# Reading a nanobody interface on an aphid RNA polymerase subunit

A glutamate projects from a helix of the target, and side chains from two loops of the starting nanobody gather around it. The target is the DNA-directed RNA polymerase RBP11-like dimerisation domain-containing protein from Aphidomorpha.

Target sequence: MTELLEDDVNIGPSELDRTFVFEDEGHTLGSLLTYILESFPETDFCAYSIRHPSENKIYLRLKVKNGHTVEDVFKRGFQELNQLLNHVKKTFNKAISTYEDTKATE

Starting nanobody (VHH, 121 residues): EVQLVESGGGLVQPGGSLTLSCAASGSTISIYGMAWYRQAPGKKRELVAGITLYGVTYYMDSVKGRFTISRDNAKNSVYLQMNSLRAEDTAVYYCTAYAGYGGKDGLTQYWGQGTLVTVSS

Structure prediction before any mutation:
């Protein structure tokens, strides 16, 4: 199970700019988290990279504006990702139900 | 191109309550994250509360437990319920919409004109 490795970075010098390391992850997690985190007005910078493909990990840097913390914005990002996935599940289930109803009336 | 109009500001005594409303037009808010910012005289504009595209709410520390943000996509509106108001909550409150998951290049923040909240005895 992939975990957020906040302590792994020896926490960068400020609460405003930090790089997180995600073990056994690739472009799927990197692109999803970066996309979500960049959508927030508090985000100054967010990007992920794979420094060495053989390491099977990603480095995700998050920098936020004064008055906010990387921890809060990152947690918000995770919560939003969860809600997005729940929305996709609900949309899929509704589509399946509609298809079954339409098929039954034909 | 969403237009935002805030209402519900006014004068209230310390400990009182007030509900701010933000009516959106020109676009549905269902494609935006929404937030309230405030600016007191001589101070920087600061985030008060936000609600994401999929419903995650977040608050600045000083208003947690006192303020509640909500959205009603069907009415194209956002609300800020403010309870236990304090003098330091006195400010012009602005409703804002920010691009959701597709608006990276144009992380454009749309702003209303603001509504004044004064907390004074």
């Amino acid at each position: 199970m992939t975990e957020l490795l906040e302590d792994d970075v020896n926490i960068g010098p400020s609460e405003l700019d930090r790089t997180f390391v995600f073990e056994d992850e690739g472009h799927t997690l990197g692109s999803l988290l970066t996309y979500i985190l960049e959508s927030f007005p508090e985000t100054d910078f967010c990007a992920y990279s794979i420094r060495h493909p053989s390491e099977n990990k990603i480095y995700l840097r998050l920098k936020v504006k004064n008055g906010h913390t990387v921890e809060d914005v990152f947690k918000r990002g995770f919560q939003e990702l969860n809600q997005l996935l729940n929305h996709v599940k609900k949309t899929f289930n509704k589509a399946i139900s509609t298809y079954e109803d339409t098929k039954a009336t034909e | 191109e969403v237009q935002l109009v805030e209402s519900g500001g006014g004068l209230v005594q310390p400990g009182g309550s007030l509900t701010l409303s933000c009516a959106a037009s020109g676009s549905t808010i269902s494609i935006y994250g929404m937030a309230w910012y405030r600016q007191a005289p001589g101070k920087k504009r600061e985030l008060v509360a936000g609600i994401t595209l999929y419903g995650v709410t977040y608050y600045m520390d000083s208003v947690k437990g006192r303020f509640t943000i909500s959205r009603d996509n069907a009415k194209n509106s956002v609300y800020l319920q403010m309870n236990s108001l304090r003098a330091e909550d006195t400010a012009v409150y602005y409703c804002t919409a920010y691009a959701g998951y597709g608006g990276k290049d144009g992380l454009t923040q749309y702003w209303g004109q603001g509504t004044l909240v004064t907390v004074s005895s």

Numbering runs sequentially along each chain, not by an antibody scheme. The glutamate is target Glu80, and its helix faces the binder's CDR2 loop. CDR3 reaches it too, and also covers target Ser39, Phe40 and Pro41.

Every structure and effect on binding described here comes from computation, not experiment. Each trial mutates the template, meaning the best nanobody so far.

## Trial 1

Binder Tyr58 rests against target Arg76. Is Tyr58Trp harmful or helpful?

Very harmful, the prediction says. No reliable bound arrangement emerges, perhaps because the larger indole fits poorly beside the arginine or lacks tyrosine's hydroxyl.

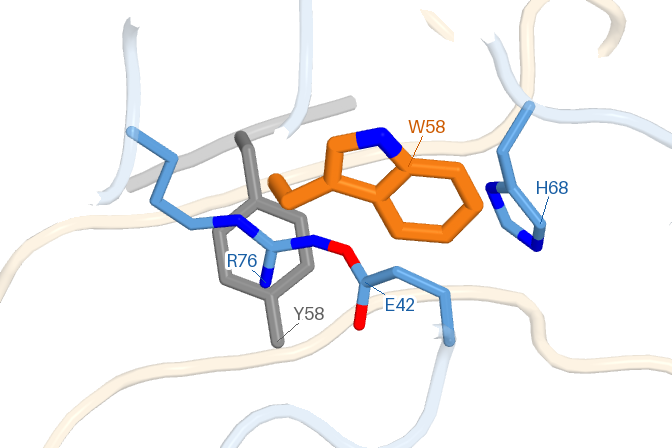
Tyr58Trp, with the old side chain gray, the new one orange, and target Glu42, His68 and Arg76 blue. Throughout, dashed lines are the polar contacts of just the one model drawn; the text follows the consensus of the predictions, so the two can differ.

## Trial 2

Binder Val56 lies against target Gln79 and Glu80. What does Val56Tyr do to affinity?

It lowers predicted affinity sharply, and the nanobody's placement becomes uncertain. A spot so close to the helix may have no room for an aromatic ring.

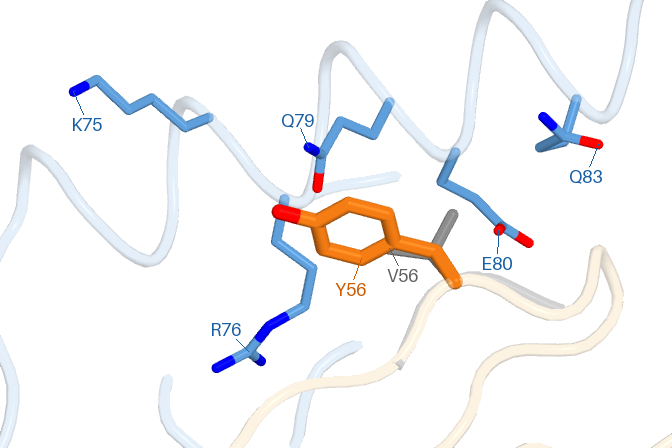
Val56Tyr overlaid on the template's pose, near target Arg76, Gln79, Glu80 and Gln83.

## Trial 3

Binder Leu53 only grazes target Glu80. Its neighbour Tyr54 makes a backbone hydrogen bond with that glutamate and lies across target Glu80, Gln83, Leu84 and His87. Is binding up, down or flat after Leu53Tyr+Tyr54His?

Far down, as modelled, with no dependable complex. The broad contacts of Tyr54 make its loss the likelier cause, but this pair cannot separate the two mutations.

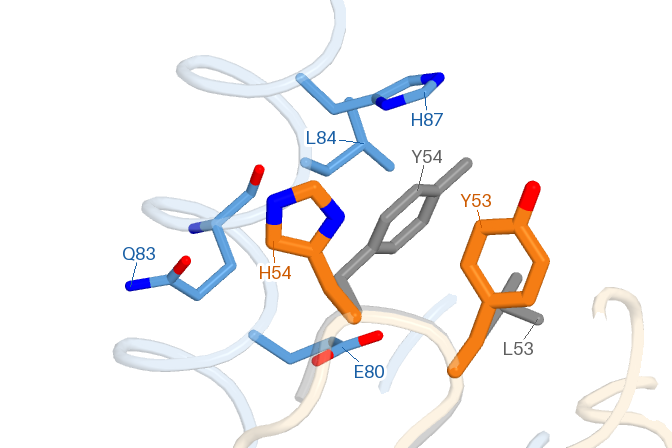
Leu53Tyr+Tyr54His overlaid on the template's pose, with target Glu80, Gln83, Leu84 and His87.

## Trial 4

Binder Tyr54 covers the target's Glu80 helix, while binder Tyr98 covers target Ser39, Phe40 and Pro41. Is Tyr54Phe+Tyr98His harmful or helpful?

Harmful, by prediction, and the new contacts are uncertain. One position loses a hydroxyl and the other gets a smaller, more polar ring. Either could be responsible.

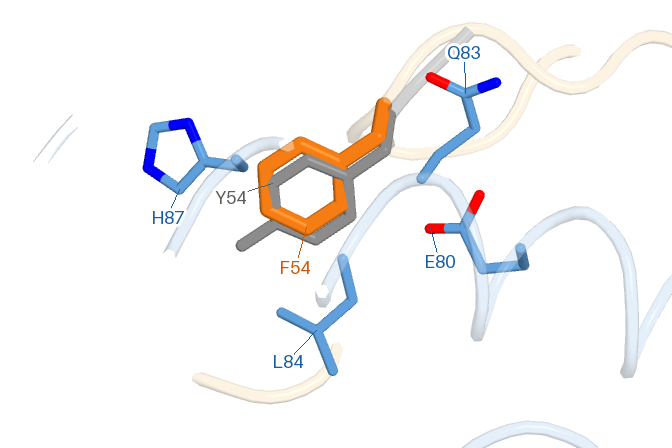
Tyr54Phe with target Glu80, Gln83, Leu84 and His87.

## Trial 5

Binder Gln109, in CDR3, leans on target Pro41. What does Gln109Glu do to affinity?

It greatly lowers computed affinity, leaving no trustworthy pose. Shape hardly changes, so charge is the suspect: a carboxylate may be poorly accommodated against proline, especially with target Glu42 next along the chain.

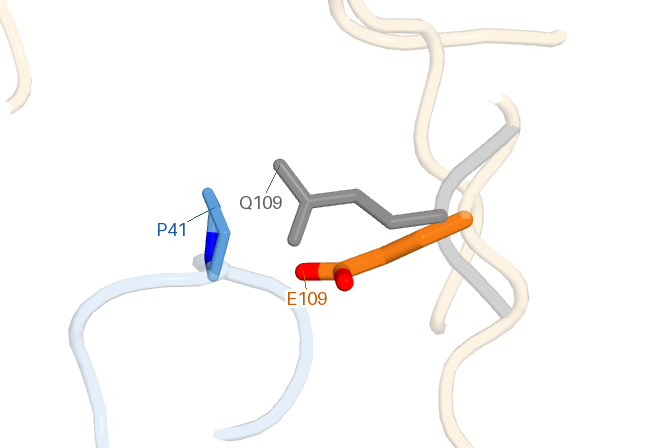
Gln109Glu beside target Pro41.

## Trial 6

Binder Tyr54 spans target Glu80, Gln83, Leu84 and His87. Up, down or flat: where does binding go after Tyr54Thr?

Steeply down, in the prediction, and the nanobody has no clear placement. Threonine keeps a hydroxyl but is probably too short to cover successive helical turns.

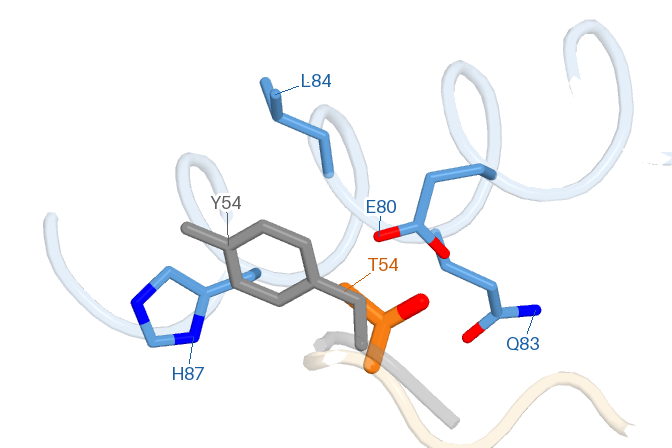
Tyr54Thr overlaid on the template's pose, with target Glu80, Gln83, Leu84 and His87.

## Trial 7

Binder Tyr101, in CDR3, touches target Tyr35 and Ile36, with a backbone hydrogen bond to Tyr35 and another hydrogen bond to Glu80. Is Tyr101Asn harmful or helpful?

Helpful, according to the calculation, so it joins the template. Asn101 holds no steady contact with the target, and the contacts therefore do not explain the gain. Possibly a smaller residue lets this glycine-rich loop settle more comfortably.

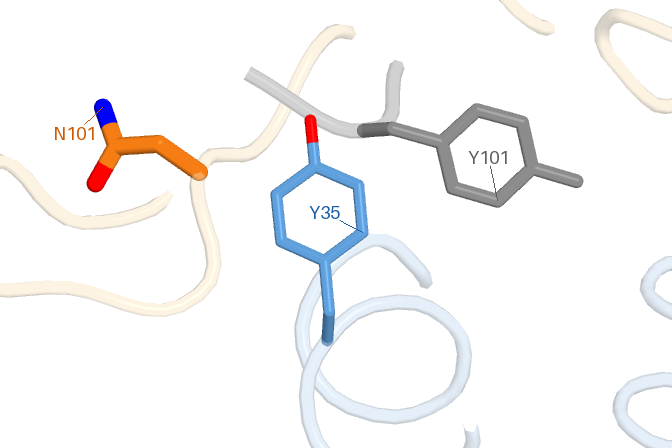
Tyr101Asn near target Tyr35, with the earlier binder overlaid on the variant's pose.

## Trial 8

Binder Tyr54 lies along the target's Glu80 helix, and binder Gly103 just brushes target Glu38. What does Tyr54Ile+Gly103Thr do to affinity?

It lowers expected affinity severely, and no convincing complex forms. Isoleucine is hydrophobic but lacks a flat ring, while threonine may restrict the CDR3 backbone. Their separate effects are unknown.

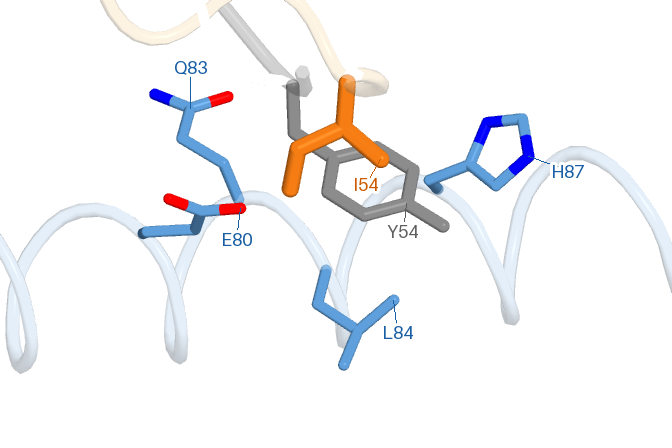
Tyr54Ile with target Glu80, Gln83, Leu84 and His87.

## Trial 9

Binder Tyr54 meets target Glu80, Gln83, Leu84 and His87. Is binding up, down or flat after Tyr54His alone?

Predicted binding is far down, without a reliable pose. Histidine is thus damaging even without the accompanying mutation of trial 3. Its smaller, more polar ring probably covers the surface around target Leu84 less well.

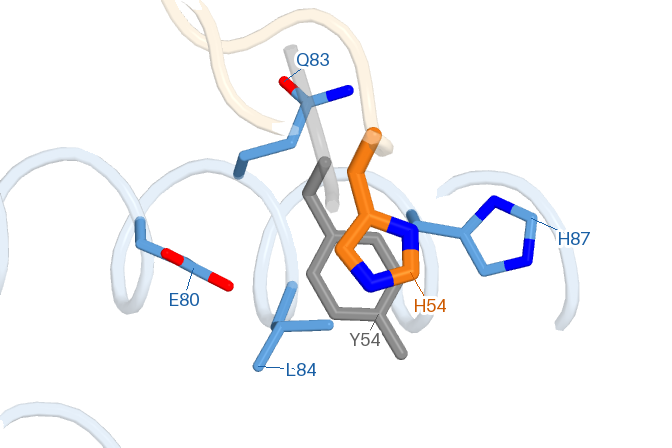
Tyr54His with target Glu80, Gln83, Leu84 and His87.

## Trial 10

Binder Tyr98 sits on target Ser39, Phe40 and Pro41. Is Tyr98Ile harmful or helpful?

Very harmful, as computed, and the binding geometry is unresolved. Aromatic faces often stack well against proline, an interaction that branched isoleucine probably cannot replace.

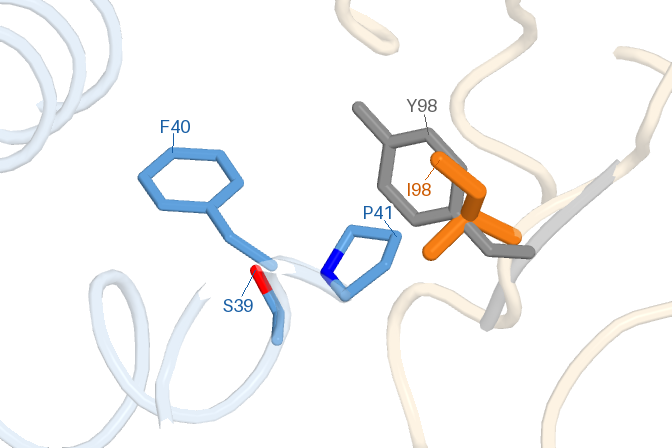
Tyr98Ile overlaid on the template's pose, with target Ser39, Phe40 and Pro41.

## Trial 11

Binder Thr52 touches target Arg76 and Glu80, hydrogen bonding to the latter, and binder Tyr58 also meets Arg76. What does Thr52His+Tyr58Asp do to affinity?

It lowers modelled affinity drastically. Aspartate could in principle pair with arginine, but no credible pose supports that here. Crowding by histidine, loss of threonine's hydrogen bond or loss of the tyrosine ring could each contribute.

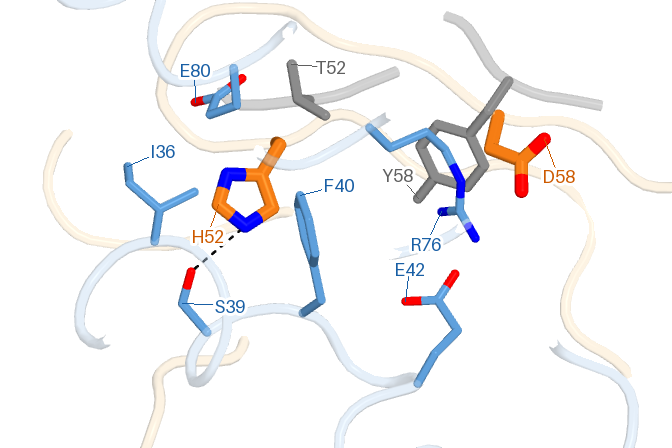
Thr52His+Tyr58Asp with target Ile36, Ser39, Phe40, Glu42, Arg76 and Glu80.

## Trial 12

Binder Gly102, in CDR3, scarcely reaches target Glu38. Does binding go up, down or stay flat after Gly102Trp?

Down, by prediction. Trp102 does gain a contact with target Tyr35, but fitting a bulky ring and giving up glycine's flexibility may cost more than that contact returns.

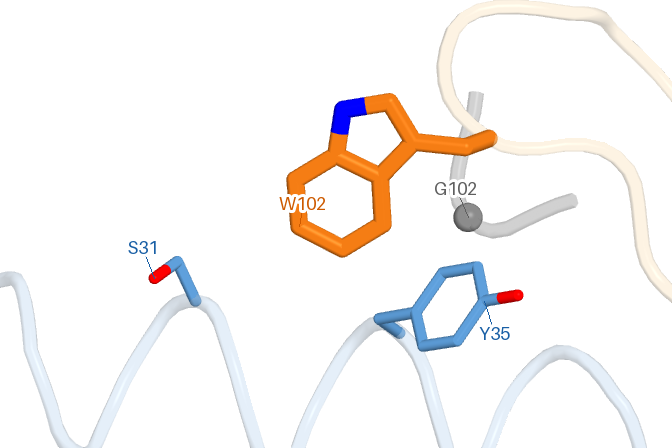
Gly102Trp near target Ser31 and Tyr35, with the earlier binder overlaid on the variant's pose.

## Trial 13

Binder Val56 contacts target Gln79 and Glu80, while binder Gly100 skims target Tyr35 and Ser39. Is Val56Arg+Gly100Leu harmful or helpful?

Strongly harmful in the model, which cannot place the nanobody with confidence. Arginine might complement target Glu80, yet it could crowd the helix, as suspected for tyrosine in trial 2. Leucine could equally disturb CDR3.

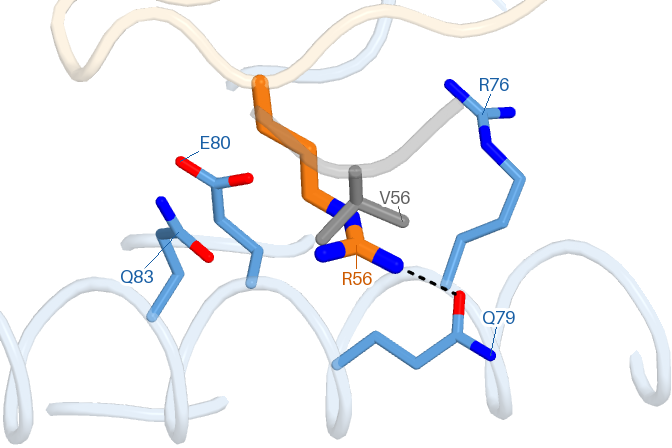
Val56Arg with target Arg76, Gln79, Glu80 and Gln83.

## Trial 14

In the template, binder Leu107 of CDR3 presses against target Ser39 and Pro41. What does Leu107Ala do to affinity?

It raises predicted affinity and is carried forward. Ala107 keeps the Ser39 contact and gives up Pro41. Trimming the side chain may ease crowding at a proline that binder Tyr98 and Gln109 already touch.

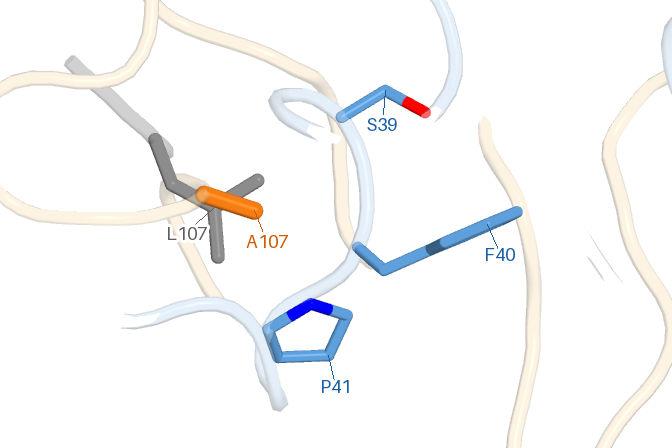
Leu107Ala with target Ser39, Phe40 and Pro41.

## Trial 15

Binder Leu53 and Gly55, both in CDR2, make only glancing contact with target Glu80. Is binding up, down or flat after Leu53Lys+Gly55Tyr?

Up, as computed, and both mutations enter the template. The new residues still only graze Glu80, so direct contacts offer no explanation. Lysine may suit the acidic target at a distance, or tyrosine may influence the loop's shape, but neither can be credited alone.

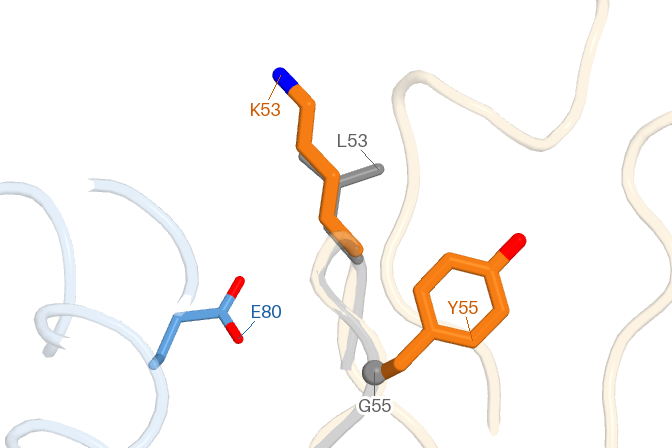
Leu53Lys+Gly55Tyr near target Glu80.

## Trial 16

Binder Tyr98 rests on target Ser39, Phe40 and Pro41. Is Tyr98Met harmful or helpful?

Very harmful, the calculation suggests, with no well-defined complex. Flexible methionine fares badly just as isoleucine does, which implies that hydrophobicity alone cannot replace tyrosine here.

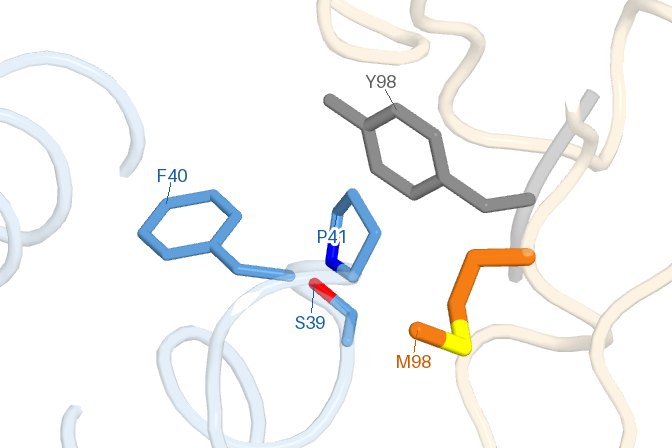
Tyr98Met with target Ser39, Phe40 and Pro41.

## Trial 17

Binder Tyr58 lies against target Arg76. What does Tyr58Phe do to affinity?

It lowers predicted affinity sharply. Phe58 still touches Arg76 and adds target Pro41, but binder Thr52 loses its contact with Arg76 and binder Gln109 loses Pro41. The hydroxyl may help position the ring and its neighbours, although no hydrogen bond to the target is seen for it. Tryptophan lacks that hydroxyl too.

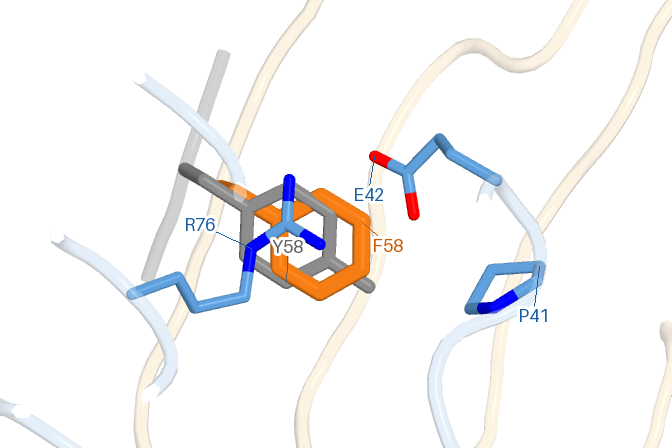
Tyr58Phe with target Pro41, Glu42 and Arg76.

## What this target wants from a binder

The best design is the template produced by trial 15. It carries Leu53Lys+Gly55Tyr+Tyr101Asn+Leu107Ala, has a confidently modelled interface, and is predicted to bind far better than the starting nanobody.

Final sequence: EVQLVESGGGLVQPGGSLTLSCAASGSTISIYGMAWYRQAPGKKRELVAGITKYYVTYYMDSVKGRFTISRDNAKNSVYLQMNSLRAEDTAVYYCTAYAGNGGKDGATQYWGQGTLVTVSS

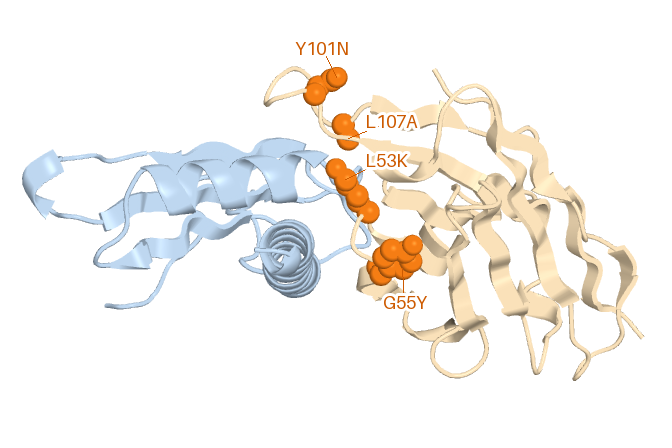
The whole final complex, with the target pale blue, the binder pale orange, and side chains that differ from the start as orange spheres.

Along the target's Glu80 helix, the predictions favor keeping the main CDR2 contacts. Binder Tyr54 supplies a broad ring across target Glu80, Gln83, Leu84 and His87. Compact Val56 fits against target Gln79, Glu80 and now Gln83, and Tyr58, hydroxyl included, meets target Arg76. Binder Thr52 offers a small hydrogen-bonding partner for Glu80, though it is never mutated alone. Framework Leu47 touches target His68 and remains untested.

Around target Pro41, the predictions favor tyrosine at binder position 98, neutral glutamine at 109 and small alanine at 107. They also prefer asparagine to tyrosine at 101, and the Lys53 and Tyr55 pair at the fringe of the CDR2 contact.

They disfavor smaller or aliphatic replacements for binder Tyr54 and Tyr98, even close aromatic substitutes for Tyr58, bulk at 56 or 102, and negative charge at 109. The favored binder keeps those three tyrosines and changes the residues around them, sometimes by giving up a contact.